# Reading a minibinder interface, one swap at a time

The target is NmrA-like family domain-containing protein 1 from Rotaria socialis, possibly a single domain of it: MKPVIVVVGATDQQGGSVINALINSNKWTVRGLSRNISSEGSQKLIANGVQIISCNIDCFDECVEAFKDAYGVFAMTNYWECGMTKEYEQGMNMVNAAKQQGVRHFIWSSLPDTKAISTVV

The starting design is a 64-residue minibinder: NPPPMIVVLIAEYKKGSPGQELYARTMLDMMRREIEEHLNFEVIRREEIPAPDSVTLIITLREQ

Backbone model:
Amino acid sequence: MKPVIVVVGATDQQGGSVINALINSNKWTVRGLSRNISSEGSQKLIANGVQIISCNIDCFDECVEAFKDAYGVFAMTNYWECGMTKEYEQGMNMVNAAKQQGVRHFIWSSLPDTKAISTVV
Amino acid sequence: NPPPMIVVLIAEYKKGSPGQELYARTMLDMMRREIEEHLNFEVIRREEIPAPDSVTLIITLREQ
């Protein structure tokens, strides 16, 4: 059985690229997280055969459940969507959930939204 | 013994945007401090890898 990598922010551009790289390596089971499985981005990933589960990363207990049996977590948060304080709280929820579930490799990436960057430039 | 936990914090910012760089570095430092102070793990190694439009911080933690 291939080890599980959880990808948070699966519907973001960078999350999608991470998922594709993981799938193409053929070494991992990919578990994508989405706040809204009905969203266009989530449905596109599901249609392409990616496992997507519902998770609100603001909720610690949901993060713990989502990280069950995970070897690694790739977490992308959107600073511009939620602000610095909220992004920090989400990151801490996830790293604490990763510790509780025995996750071996936790990657957290705080990337600015490309749309917001275009507005600022 | 379980293997160490590796935490990788990555912040990207637009080159030439001191405000974005400051936000990114502040967020990484807040996350680093909280992880090191509250996960109740021993910090084995801390490494920073700078790049023109990003900073990566790698923290290797060991259960006590």

The site has two parts. Along target residues R104 to S110, the binder's first strand pairs with a target strand through backbone hydrogen bonds. Next door, the binder's first helix rests against a helical surface that includes target M84, Y88, M92, V95 and K99. Target W108 touches both the binder's strand and its helix.

All structures and outcomes here are computed predictions, unverified by measurement. Each mutant makes one swap in the best design so far and is compared with it.

## 1. M27->K

Q: Would M27->K strengthen the binder's grip on the target?

A: Yes, predicted binding is far stronger. On the binder's helix, methionine touches target M84, E87 and W108. Lysine gives up M84 but forms a salt bridge with E87 and a hydrogen bond to target S110. Elsewhere, binder E63 gains a salt bridge with target K99, while binder E12 and L39 lose backbone hydrogen bonds. The new polar contacts may help in this setting, though so much shifts that the cause is uncertain. The swap is carried forward.

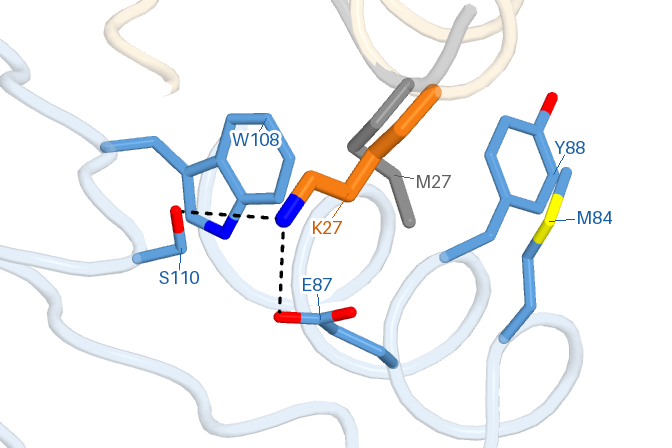
M27->K, with the old side chain in gray, the new one in orange, and target M84, E87, Y88, W108 and S110 in blue. The close-ups each come from a single predicted structure, whose polar contacts are dashed; the discussion ignores those that don't recur across predictions.

## 2. V7->L

Q: Is the V7->L mutant better, worse or the same at binding?

A: Worse, the model predicts. On the binder's strand, valine lies against target F106. Leucine keeps that contact and also reaches target V95, but its extra length may crowd the space between strand and helix. Valine stays.

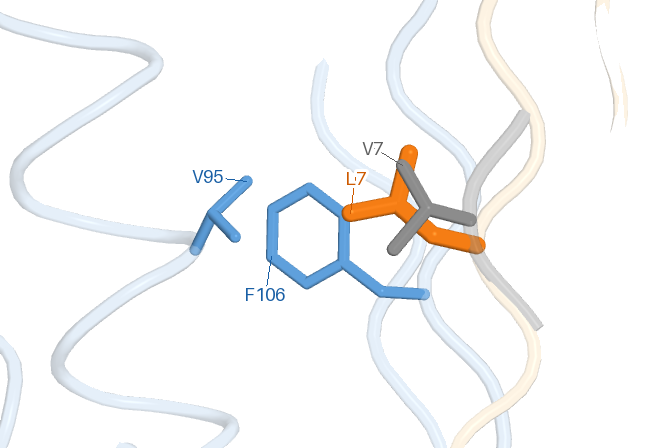
V7->L beside target V95 and F106.

## 3. M5->F

Q: Is M5->F harmful or helpful to the complex?

A: Harmful, by prediction. In the loop before the binder's strand, methionine meets target A98, K99 and F106. Phenylalanine adds target V103 and R104, yet a rigid ring probably fits here less comfortably than a flexible chain. The swap is dropped.

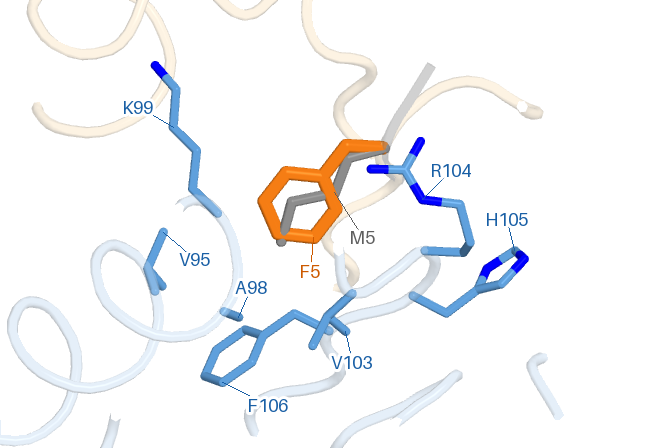
M5->F among target A98, K99, V103, R104 and F106.

## 4. M30->L

Q: Does the M30->L mutant bind less well than the best design so far?

A: No, it is expected to bind about as well. Both side chains lean from the binder's helix onto target Y88, so either hydrophobic shape seems adequate. Methionine is retained.

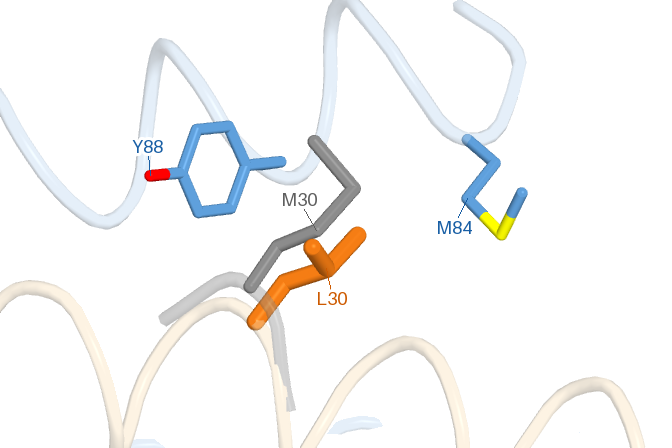
M30->L near target M84 and Y88.

## 5. I10->F

Q: Would I10->F tighten the binder's hold?

A: No, it weakens the modelled grip. This strand position keeps its backbone hydrogen bond with target W108 and its contact with S109, and adds a backbone bond with S110. Elsewhere, binder L39 gains contacts, but binder I35 leaves target M92 and the salt bridge from binder E63 to target K99 breaks. The bulky ring may nudge the whole binder out of place. Isoleucine stays.

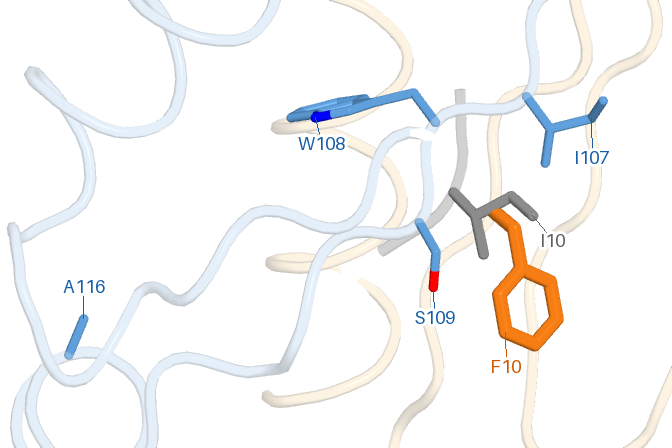
I10->F with target I107, W108, S109 and A116.

## 6. L9->S

Q: Does L9->S leave binding better, worse or the same?

A: Worse, in the prediction. Leucine on the binder's strand rests against target W108, which small, polar serine hardly reaches. Binder P3 also loses a backbone hydrogen bond to target R104. Less hydrophobic cover for the tryptophan is the likely cost, and leucine remains.

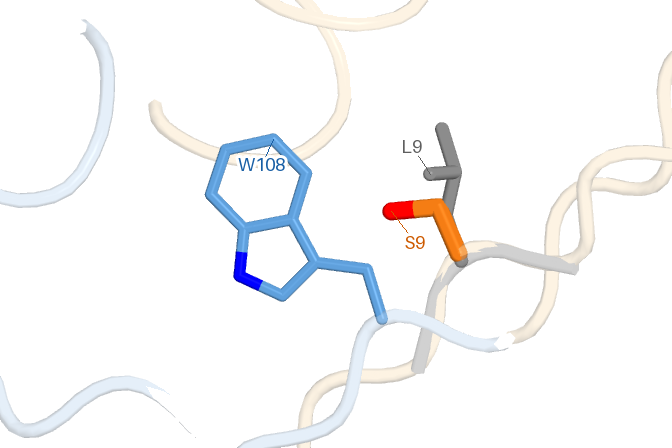
L9->S next to target W108.

## 7. E63->D

Q: Does E63->D harm or help the complex?

A: Neither; the computed effect is roughly neutral. From the binder's third strand, either acid forms a salt bridge with target K99, suggesting that the pairing tolerates a shorter side chain. Glutamate is kept.

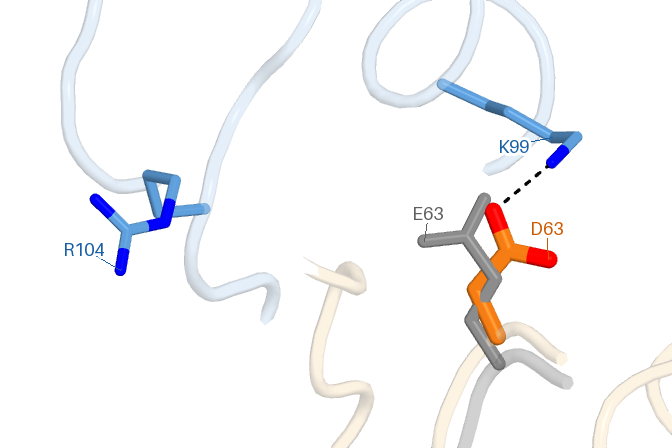
E63->D with target K99 and R104.

## 8. I35->L

Q: Does the I35->L mutant hold the target less well?

A: No, predicted binding is about equal. Isoleucine on the binder's helix contacts target M92 and V95, whereas leucine only grazes V95. Binder M31 also loses touch with target Y88. The contacts don't explain why this costs so little. The design keeps isoleucine.

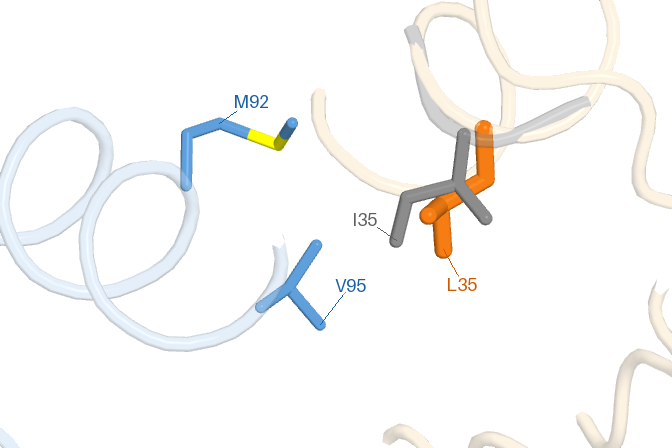
I35->L beside target M92 and V95.

## 9. I6->Y

Q: Would I6->Y strengthen the grip?

A: Yes, it is predicted to strengthen binding. Both residues make backbone hydrogen bonds from the binder's strand to target R104 and F106, and both lie against target H105. An aromatic ring might suit that surface, but the unchanged contacts offer no clear explanation. This mutant becomes the best design so far.

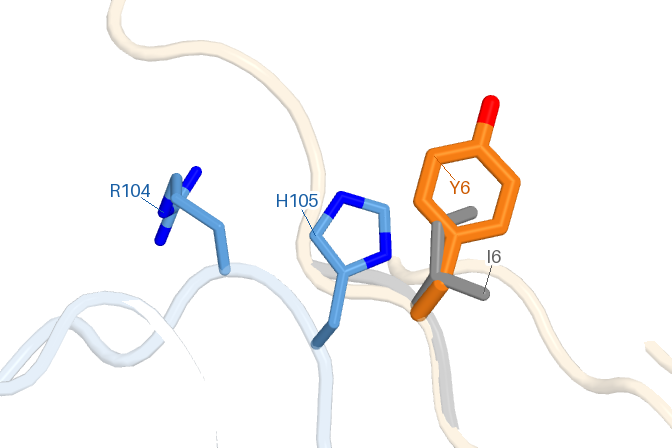
I6->Y alongside target R104 and H105.

## 10. E12->N

Q: Is the E12->N mutant better, worse or the same?

A: About the same, as modelled. Farther along the binder's strand, glutamate and asparagine both touch target L111, so the negative charge appears dispensable. The swap is not taken up.

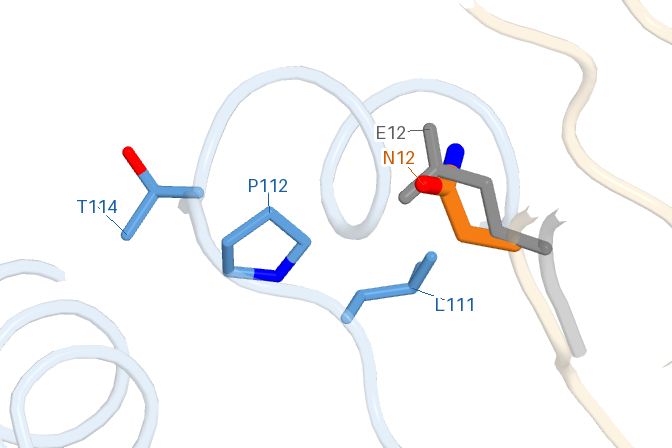
E12->N near target L111, P112 and T114.

## 11. A11->Y

Q: Is A11->Y harmful or helpful at this interface?

A: Harmful, the model suggests. Alanine on the binder's strand scarcely meets target S110, while tyrosine presses against it and forms a hydrogen bond. Binder K27 loses its contacts with target S110 and W108 and bonds to the backbone of target M84 instead. Tyrosine seems to displace the lysine, at a cost that a new hydrogen bond from binder E34 to target Y88 does not repay. Alanine stays.

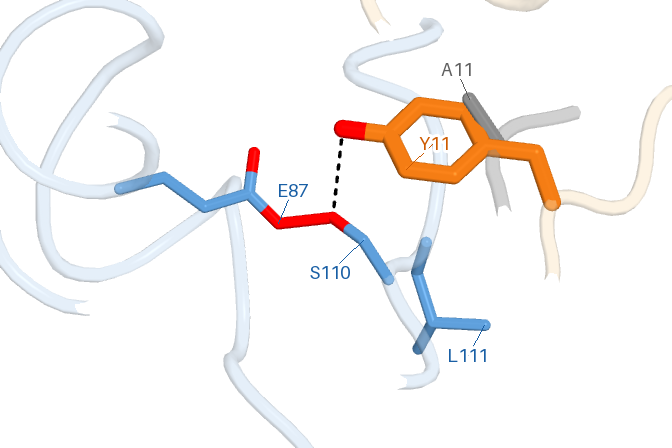
A11->Y with target E87, S110 and L111.

## 12. V8->M

Q: Does the V8->M mutant bind less well?

A: No, it is expected to do about as well. Either residue contacts target I107 and preserves the strand's backbone hydrogen bonds with target F106 and W108. There seems to be room for a longer chain, but no reward for it. Valine remains.

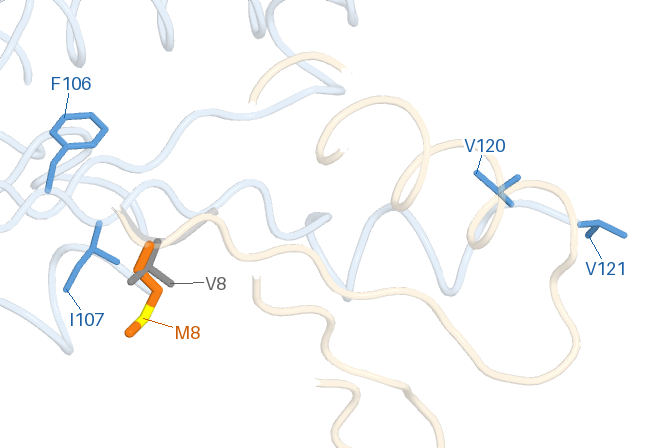
V8->M among target F106, I107, V120 and V121.

## 13. K27->M

Q: Would K27->M give the binder a firmer hold?

A: Yes, computed binding improves. Restoring methionine to the helix removes the salt bridge with target E87 and the hydrogen bond to S110, and the side chain instead nestles among target M84, E87, Y88 and W108. Binder Y6 loses contact with target H105.

This undoes the first swap, yet both directions come out ahead. The only other sequence difference is binder Y6, so context may matter, but the contacts do not settle it. Methionine is carried forward.

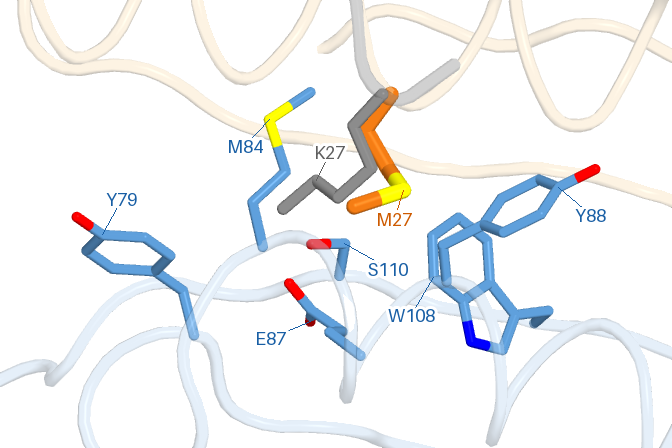
K27->M surrounded by target Y79, M84, E87, Y88, W108 and S110.

## 14. I10->N

Q: Is binding better, worse or the same with I10->N?

A: Far worse, by prediction. Asparagine keeps the strand's backbone bonds with target W108 and S110 and adds a hydrogen bond to S109. Other contacts appear along the target strand, but binder M5, T26 and I35 lose target F106, M84 and M92, respectively. Taken with the phenylalanine result, this suggests the position needs a hydrophobic side chain of moderate size. Isoleucine is kept.

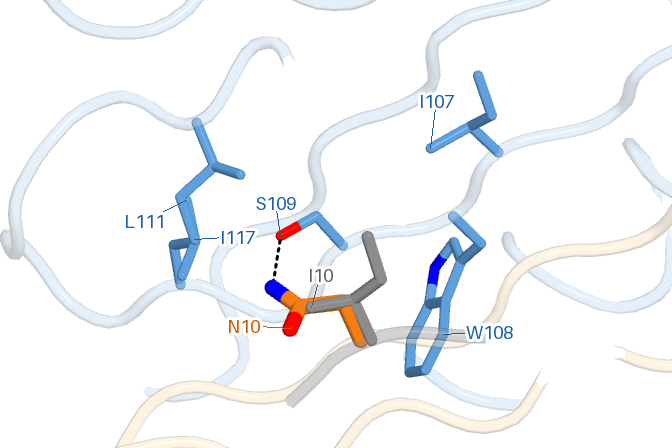
I10->N with target I107, W108, S109, L111 and I117.

## 15. E12->V

Q: Is E12->V harmful or helpful?

A: Neither; it is roughly neutral in the model. Glutamate now only brushes target S110, L111 and P112. Valine settles against L111, but that hydrophobic contact apparently adds little at this end of the strand. Glutamate stays.

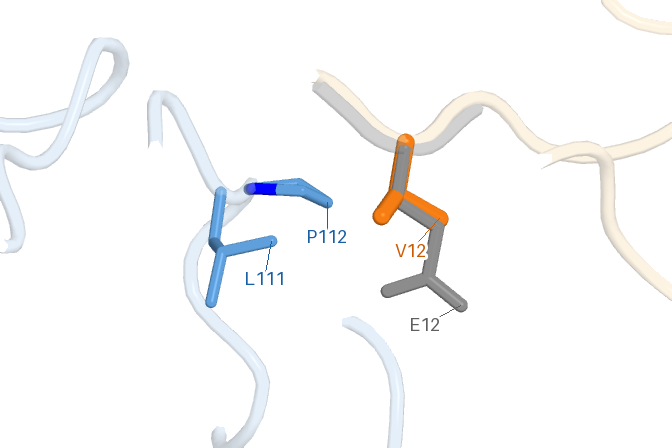
E12->V beside target L111 and P112.

## 16. M5->F

Q: With binder Y6 and M27 in place, does the M5->F mutant bind less well?

A: Yes, predicted binding is weaker again. As before, the ring adds target V103 and R104 to this loop position's contacts. Binder P3 and Y6 regain contacts with target R104 and H105, but binder L39 loses target N96 and K99. The repeat result points to a poorly fitting ring, and methionine stays.

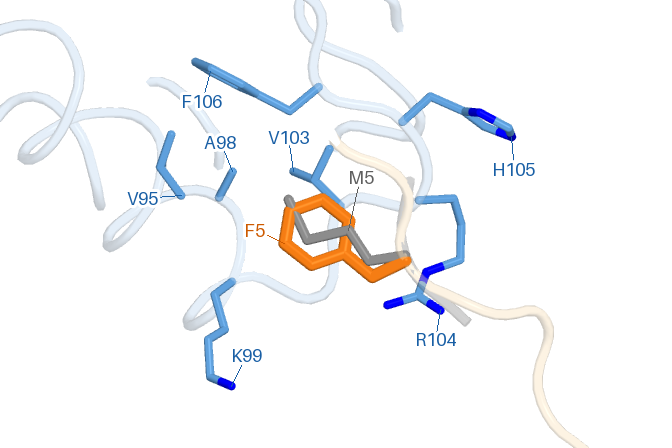
M5->F with target A98, K99, V103, R104 and F106.

## What this target wants

The best design overall comes from mutant 13: NPPPMYVVLIAEYKKGSPGQELYARTMLDMMRREIEEHLNFEVIRREEIPAPDSVTLIITLREQ

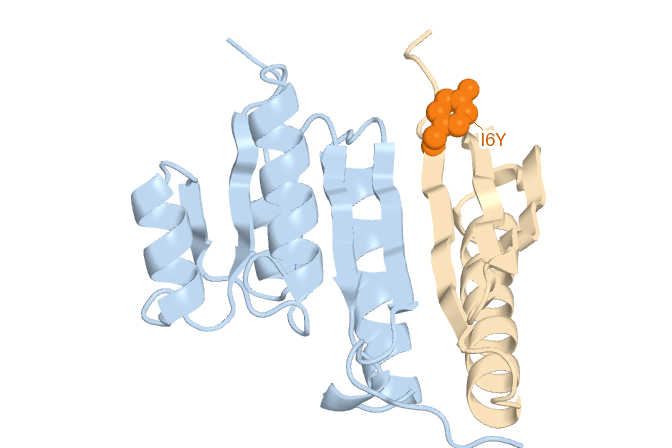
The whole final complex, with the target in pale blue, the binder in pale orange and the I6->Y side chain as orange spheres.

Because position 27 returns to methionine, this design differs from the start only by I6->Y, yet its predicted binding is far better and its interface is modelled with confidence.

The predictions favor a binder strand that pairs with the target's backbone through positions 6, 8 and 10. They prefer tyrosine to isoleucine at 6, along with compact valine at 7, leucine at 9 against target W108, isoleucine at 10 and small alanine at 11. In the preceding loop, flexible methionine suits position 5.

On the binder's helix, the favored design covers the target's M84, Y88, M92, V95 and W108 with hydrophobic M27, L28, M30, M31 and I35. Methionine beats lysine at 27 once Y6 is present, although lysine is preferred without it. Either acid at binder position 63 pairs with target K99, and positions 8, 12, 30 and 35 tolerate the swaps tried.

The predictions argue against large rings at binder positions 5, 10 and 11, leucine at 7, and small polar residues at 9 and 10. Several of those swaps add contacts and still lower predicted binding, so judge a new contact together with whatever it displaces.